Interviewer: How does a small protein grip a surface where greasy side chains and flat stretches of alanine lie beside charged groups? That is the problem posed by this site on a DUF1257 domain-containing protein from Cyanobacteriota.

The target sequence is: MSHLSILPTAYTRADLLETALQHEGFDVAKSAVMAPFNGKSHLVDLLANLPDGSPSLGWGLGSDGVITMVGDLQRLARHQSLEARLQRVARRYALLAALESMDCFGSSATMIIESF

The starting binder, 72 residues forming two helices, is: MSEELREGETEEERERRVRKGRLFNQIVEVLRQLRDLDEMAERRRGVSSAYLWSRLIRLLRKLQRLLKELRQ

Predicted complex (target, then binder):
Amino acid sequence: MSHLSILPTAYTRADLLETALQHEGFDVAKSAVMAPFNGKSHLVDLLANLPDGSPSLGWGLGSDGVITMVGDLQRLARHQSLEARLQRVARRYALLAALESMDCFGSSATMIIESF
Amino acid sequence: MSEELREGETEEERERRVRKGRLFNQIVEVLRQLRDLDEMAERRRGVSSAYLWSRLIRLLRKLQRLLKELRQ
């Protein structure tokens, strides 16, 4: 029986996550409804889709300020290219967060950060 | 870089500068590890989904902690 899985993440900034997802080619909708396999519809803060028929992924802000990822875990685990893309999303998110915090280090530090 | 007191710098200013330099280096190391993890995920040679996900989460949590400390 397929179920909607909820995975904890470390993201806390939905705006940065949205930018990172868009950078990696996702179509992103905000405040959308995710219709999980065999389940009740699930309201998410971000809904991401790829044009290649990959499974949809959702993200919602939890009460503790940490974003959770929602999706079909079985399909995600079998979709290696999507998993790899999610690693790139995390890398882009990290880069954006670091750049935002670099006001005290000057242009040399910014260039170093941007190289990753 | 230099932990020595600079011209016109107080000891308190030196301590803040040294601390921020160490935090910057730790942030760069996290970014390097995320790049390496990204490359590992692309190649997917003997690497489980569970390992990739757990490693990604730990690195993002560490980054968040370092950025929070940097702002203090």

Designer: Every structure and outcome here is computed rather than measured, with each effect judged by comparing predicted interfaces. Each variant makes changes to the best binder so far, which we call the reference.

Interviewer: Take V28->W + D38->V, in the binder's first helix. V28 touches target F116, while D38 lies against target R88 and forms a salt bridge with R91. Is this variant predicted to bind more or less avidly?

Designer: Far less avidly, by prediction, and no reliable pose emerges. Tryptophan may be too bulky beside target F116, but its effect can't be separated from the valine's.

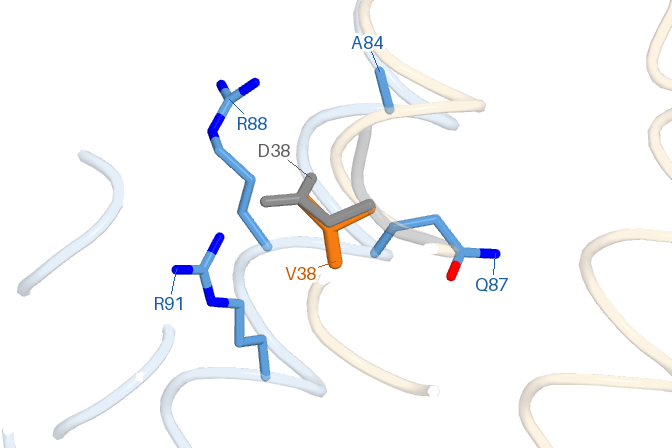
D38->V is overlaid on the reference pose near target R88 and R91, with old side chains gray, new ones orange and target residues blue in all close-ups. In every panel, a dashed line is a polar contact in that particular model; the text counts only contacts that most of the models share.

Interviewer: Binder F24 sits among target M102, F105, A109, I112 and I113, and S49, in the second helix, hydrogen-bonds to target E83. If the reference acquires F24->M + S49->N, which way does predicted binding move?

Designer: Steeply downward, most likely. The binder has no convincing placement. Flexible methionine may fill that hydrophobic patch less well than a ring, and asparagine may not reproduce serine's hydrogen bond.

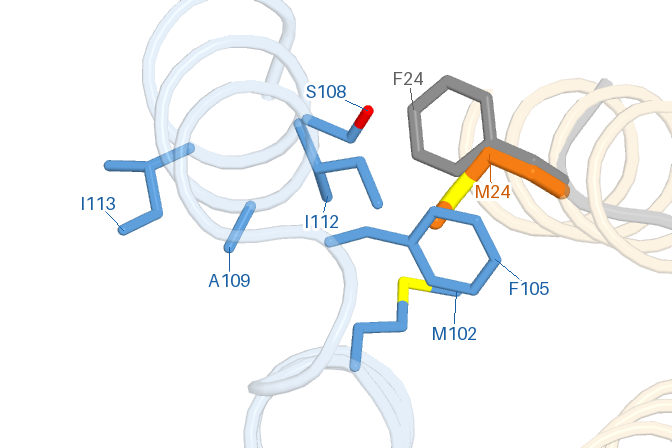
F24->M is shown among target M102, F105, I112 and I113.

Interviewer: Is S49->Y + W53->I expected to enhance or reduce affinity? Besides that serine's bond to target E83, it involves a tryptophan resting on target L7 and M69.

Designer: Expected to reduce it greatly, with the docking left uncertain. Isoleucine probably can't cover what tryptophan does, and tyrosine may crowd the serine's spot.

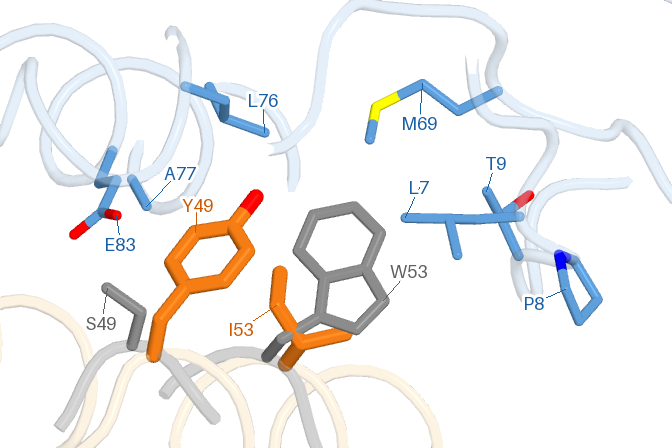
S49->Y + W53->I is shown near target L7, M69 and E83.

Interviewer: R44, in the binder's loop, touches target Q80 and pairs with E83, while binder R71 has no steady partner. Is R44->L + R71->Q an improvement?

Designer: No, it's predicted to be a long step backward, without a dependable pose. Leucine cannot make the salt bridge, which is one plausible cause.

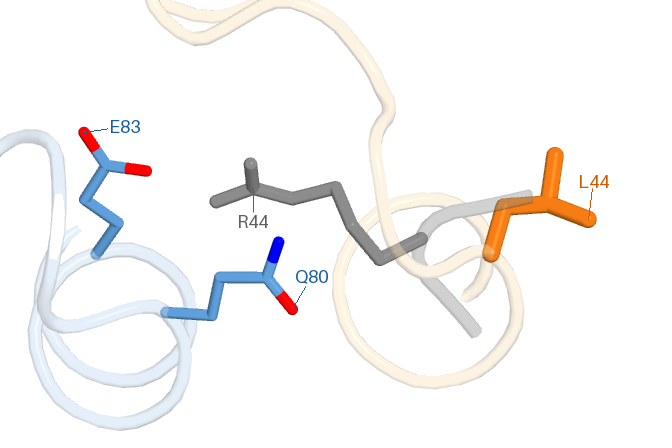
R44->L is overlaid on the reference pose beside target Q80 and E83.

Interviewer: Assess whether F24->Y + L31->I damages modelled binding. F24 occupies the hydrophobic patch, and L31 meets target A94, L95, I113 and F116.

Designer: It does; predicted binding suffers badly, and the model finds no clear arrangement. Both changes look mild, but tyrosine brings a hydroxyl into greasy surroundings and isoleucine branches closer to the backbone. Either could spoil a close fit.

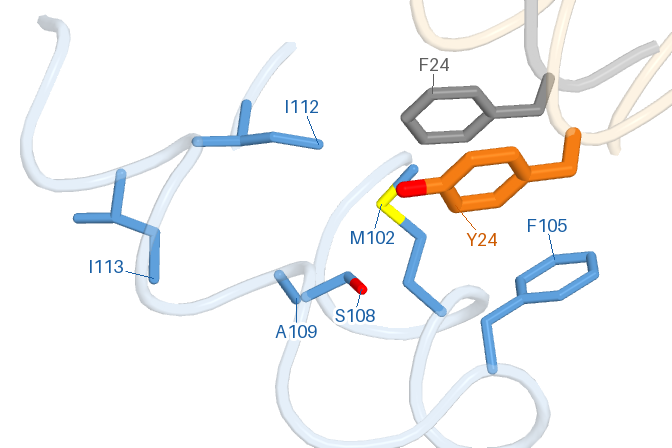
F24->Y is shown among target M102, F105, A109 and I112.

Interviewer: Consider R35->N + A41->E, in the first helix. R35 lies along target R91 and F116, and A41 against target A84 and Q87. Does that raise, lower or preserve computed binding?

Designer: Lowers it, in the model. N35 hydrogen-bonds to target R91 but leaves F116, and E41 keeps only target A84. Binder Q64 gains a bond to the backbone of target A10, yet binder L37 and R44 lose their contacts, including the salt bridge to target E83. The larger, charged glutamate may be nudging that end away.

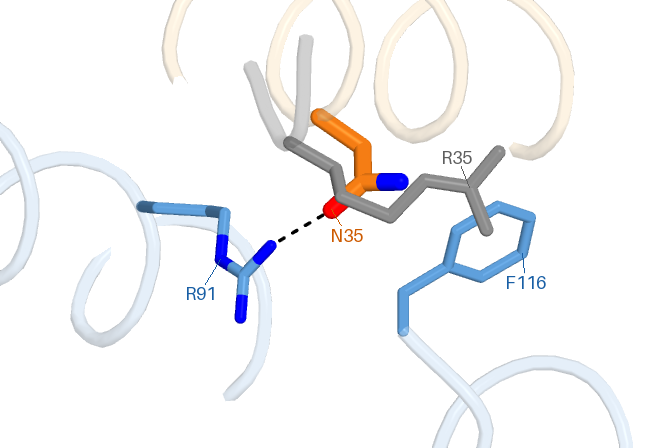
R35->N is shown beside target R91 and F116.

Interviewer: Is N25->I + R32->K + L70->F expected to bind more or less avidly? N25 has no steady contact, R32 touches target F116, and L70, near the binder's end, touches target S101 and F105.

Designer: More avidly, the prediction says, so this becomes the reference. F70 keeps leucine's partners and adds target M102, while binder R71 gains a hydrogen bond to target S101. K32 stays on target F116, and I25 still has no steady partner. The ring's wider reach is the likeliest explanation, though it isn't tested alone.

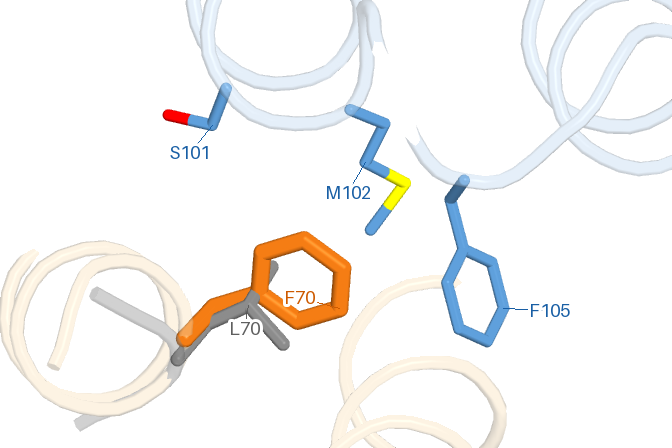
L70->F is shown with target S101, M102 and F105.

Interviewer: Binder K20 rests on target F105, L34 grazes target A94, and L67 covers target A97 and A98. Where would predicted binding go with K20->Q + L34->R + L67->E?

Designer: Most likely far downward, and no trustworthy complex appears. Two leucines become charged beside alanines, which presumably offer nothing to repay stripping water from those charges.

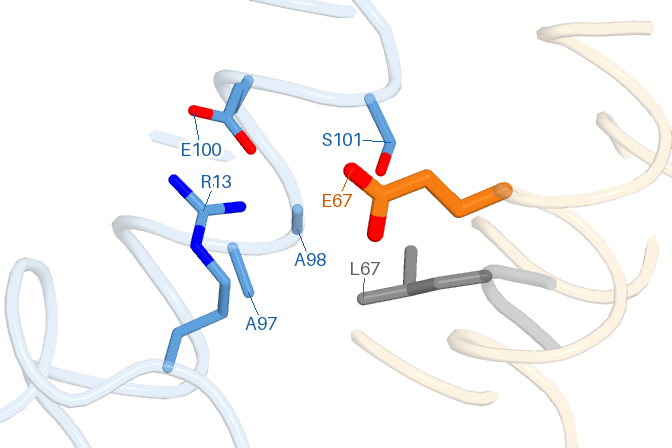
L67->E is overlaid on the reference pose near target A97, A98 and E100.

Interviewer: Is W53->M + I57->V predicted to enhance or reduce affinity? In this reference, W53 contacts target L7, M69 and L86, and I57 contacts target T9.

Designer: It's expected to reduce it sharply. Those contacts vanish, leaving M53 just brushing target Q87 and V57 just brushing target A10. The smaller side chains seem unable to fill the space against the target's strands.

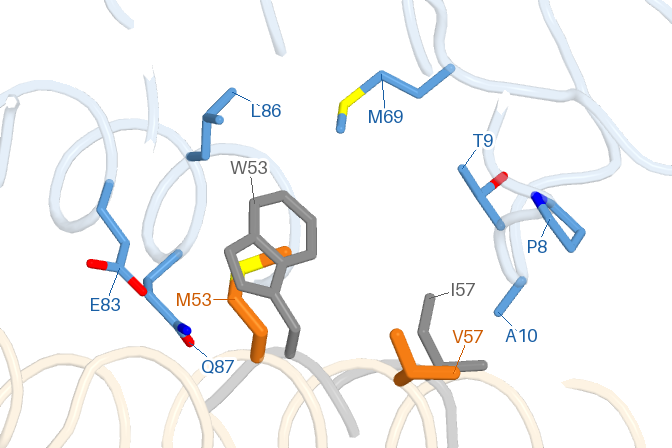
W53->M + I57->V is shown near target T9, A10, M69 and Q87.

Interviewer: Is L31->I + L56->Y + F70->L an improvement? L31 touches target A94, I113 and F116; L56 touches target Q87 and A90; and F70 touches target S101, M102 and F105.

Designer: No, a large predicted setback, with the pose unresolved. Leucine at 70 is compatible with docking in the starting binder, so I suspect the branching at 31 or the bulk at 56 more.

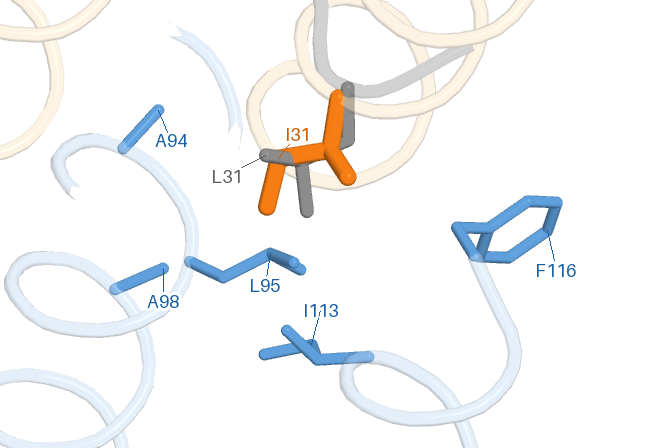
L31->I is shown among target A94, L95, I113 and F116.

Interviewer: Does E12->A + D38->S damage modelled binding? E12 has no steady contact, while D38 lies against target R88 and has that salt bridge to R91.

Designer: It doesn't; predicted binding improves, and both changes enter the reference. S38 gives up the arginines and settles against target Q87, while binder A12 makes no steady contact. So the salt bridge appears dispensable. A small polar residue may fit better here, but the contacts don't clearly explain the gain.

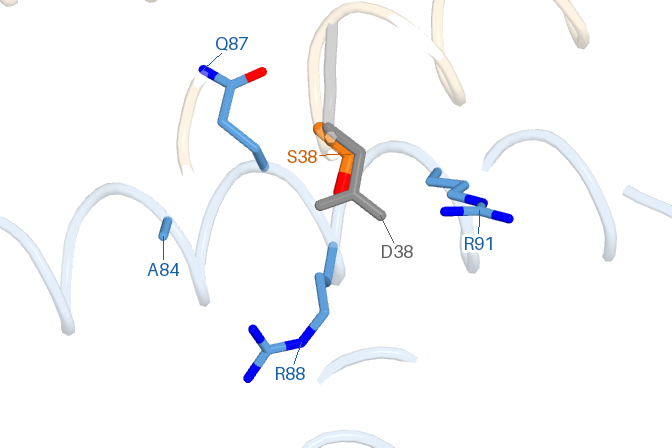
D38->S is shown near target Q87, R88 and R91.

Interviewer: Consider L37->T + Q64->V. L37 leans on target Q87, and Q64 only skims target A10 and T12. Is computed binding raised, lowered or preserved?

Designer: Lowered greatly, by prediction, with no settled pose to inspect. Threonine and valine both branch next to the backbone and favor helices less, so the binder's own shape may suffer along with its packing.

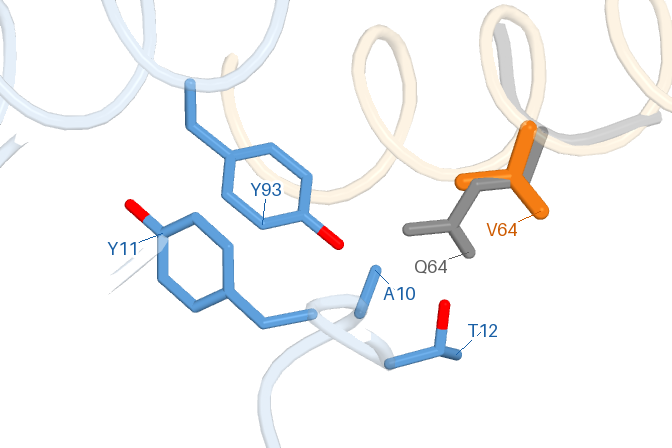
Q64->V is overlaid on the reference pose near target A10 and T12.

Interviewer: Binder E42 forms a salt bridge with target R88, and F70 now rests on target M102 and F105. Is E42->R + F70->M predicted to be a more or less avid binder?

Designer: Much less avid in the model, which can't place it reliably. Arginine would face another positive charge, and methionine lacks the ring's flat surface. Both could contribute.

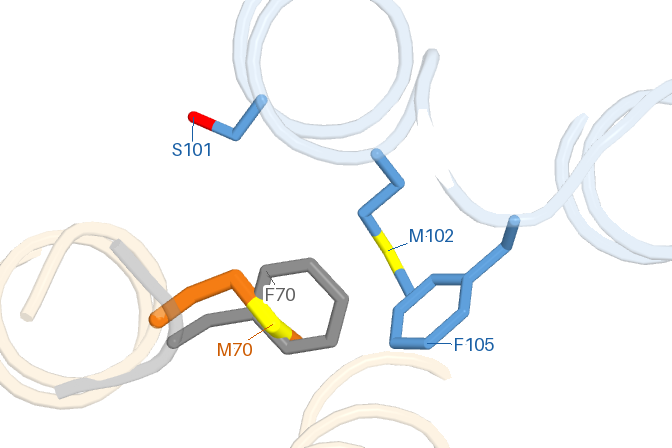
F70->M is shown with target S101, M102 and F105.

Interviewer: Suppose the reference acquires A41->I + F70->T, altering the alanine against target A84 and Q87 and the ring on target M102 and F105. Which way is binding expected to move?

Designer: Far downward, most likely, and the binding geometry is uncertain. Isoleucine may not fit where a methyl group does, while threonine is probably too short and polar to replace phenylalanine.

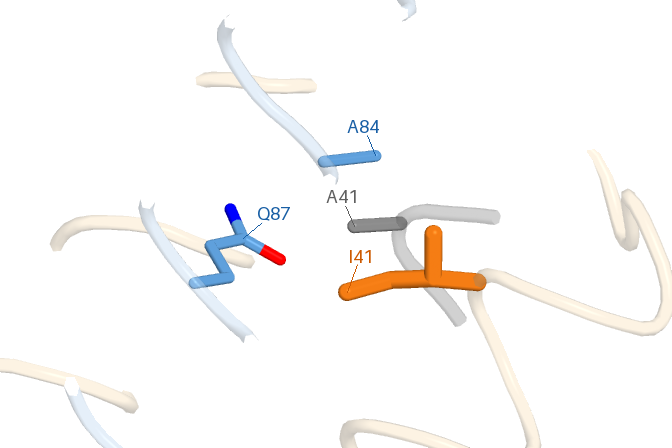
A41->I is shown beside target A84 and Q87.

Interviewer: Is L31->K + Q64->N predicted to be enhancing or reducing? L31 nestles among target A94, L95, I113 and F116, and Q64 lightly touches target A10 and T12.

Designer: Expected to reduce affinity severely. No credible pose results, but burying a lysine's charge among those nonpolar residues seems the larger liability.

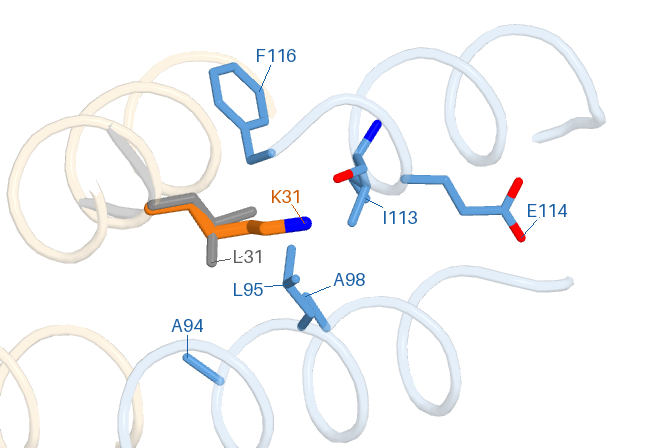
L31->K is overlaid on the reference pose among target A94, L95, I113 and F116.

Interviewer: Binder F24 and F70 share the patch around target M102 and F105, and S38 touches target Q87. Does F24->H + S38->R + F70->L improve on the reference?

Designer: No, it's predicted to be far worse, and the binder docks differently. H24 moves to target A10 and Y11, and L70 only grazes target Q87, A90 and R91. R38 pairs with target D103, bonds to the backbone of E100 and touches S101 and C104. Losing both phenylalanines may release the original pose, and a new salt bridge need not mean a better interface.

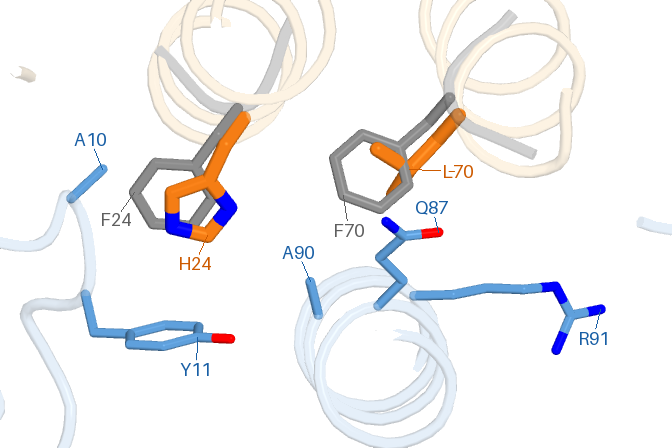
F24->H + F70->L is shown near target A10, Y11, Q87 and R91, with the old binder overlaid on the new pose.

Interviewer: Assess whether V30->T + L56->Q harms predicted binding. V30 has no steady target contact, and L56 lies on target Q87 and A90.

Designer: It doesn't; modelled binding improves, making this the reference. Q56 keeps the same partners, and T30 still has none. Glutamine is near leucine in size and may better suit the polar target Q87, though the unchanged contacts leave the cause open.

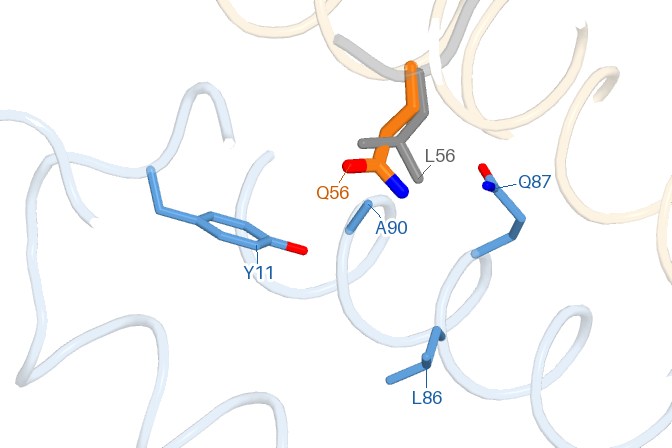
L56->Q is shown near target Q87 and A90.

Interviewer: Consider L52->K + L60->I + F70->Y. The backbone of L52 hydrogen-bonds to target Q87, L60 touches target A10 and Y11, and F70 touches target M102 and F105. Does this raise, lower or preserve computed binding?

Designer: Roughly preserves it, by prediction, so the reference stays. K52 pairs with target E83, I60 meets target A10, A90 and Y93, and Y70 meets target C104 and F105. Binder I57 also reaches target P8, and binder Q64 bonds to target T12 and the backbone of A10. Gains and losses may simply cancel.

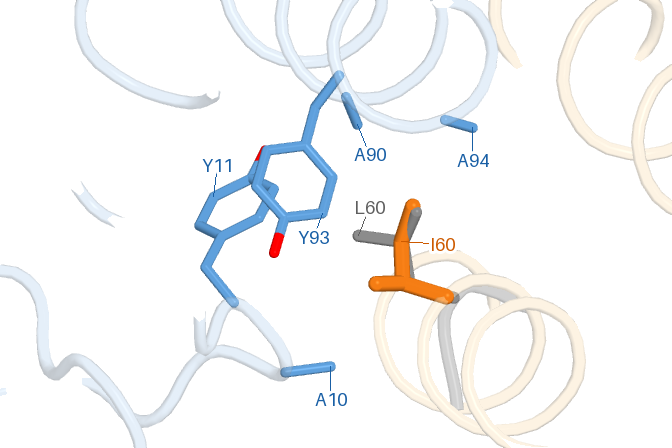
L60->I is shown among target A10, Y11, A90 and Y93.

Interviewer: Is L31->R + R35->Q predicted to bind more or less avidly? L31 contacts target A94, I113 and F116, and R35 contacts target R91 and F116.

Designer: Far less avidly, the model suggests, with no well-defined complex. A charge again lands in a hydrophobic spot, and the shorter glutamine may cover less of target F116.

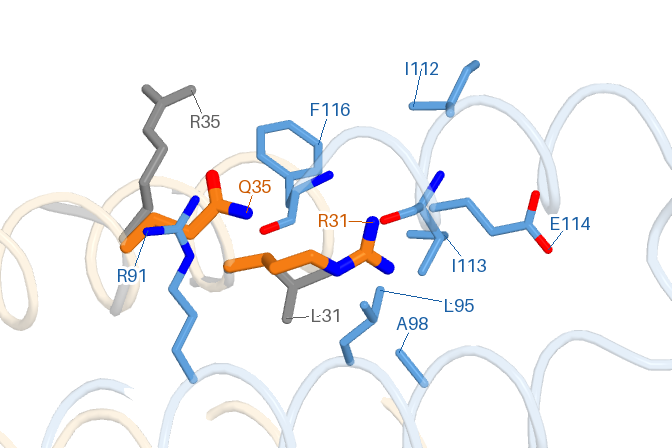
L31->R + R35->Q is overlaid on the reference pose near target R91, I113 and F116.

Interviewer: Which design comes out best overall?

Designer: The one carrying E12->A + N25->I + V30->T + R32->K + D38->S + L56->Q + L70->F. Its predicted interface is confident and far better than the starting one.

Its sequence is: MSEELREGETEAERERRVRKGRLFIQIVETLKQLRDLSEMAERRRGVSSAYLWSRQIRLLRKLQRLLKEFRQ

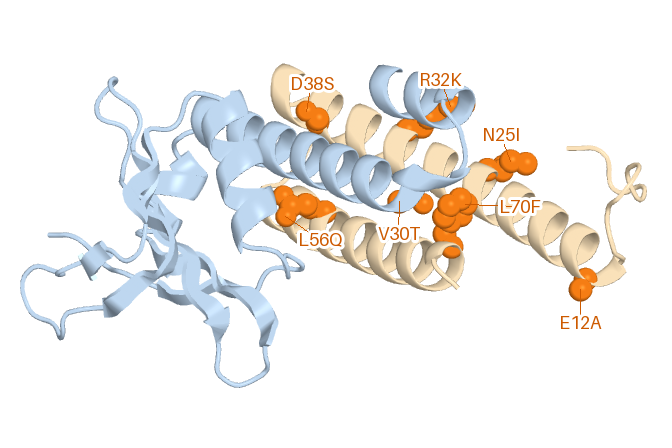
The final complex shows the target in pale blue and the binder in pale orange, with side chains that differ from the start as orange spheres.

Interviewer: So what does this target want from a binder?

Designer: The changes come in groups, so lessons about single positions are inferences. The predictions favor well-fitted hydrophobic anchors: phenylalanine at binder position 24 in the patch spanning target M102 to I113, leucine at 31 against target A94, I113 and F116, and tryptophan at 53 against target L7, M69, L76 and L86. They also favor an aromatic ring at 70 beside target F105, while the binder's leucines at 63 and 67 cover the target's alanines.

On the polar side, the favored design keeps binder E42 opposite target R88, and binder R44 and S49 opposite target E83. It has small residues at binder positions 38 and 41, serine and alanine, and glutamine at 56, all against target Q87.

The predictions argue against charges at binder positions 31, 34 and 67, extra bulk at 28 or 41, and giving up the rings at 24, 53 or 70. At the buried anchors, even a swap as mild as leucine to isoleucine deserves caution.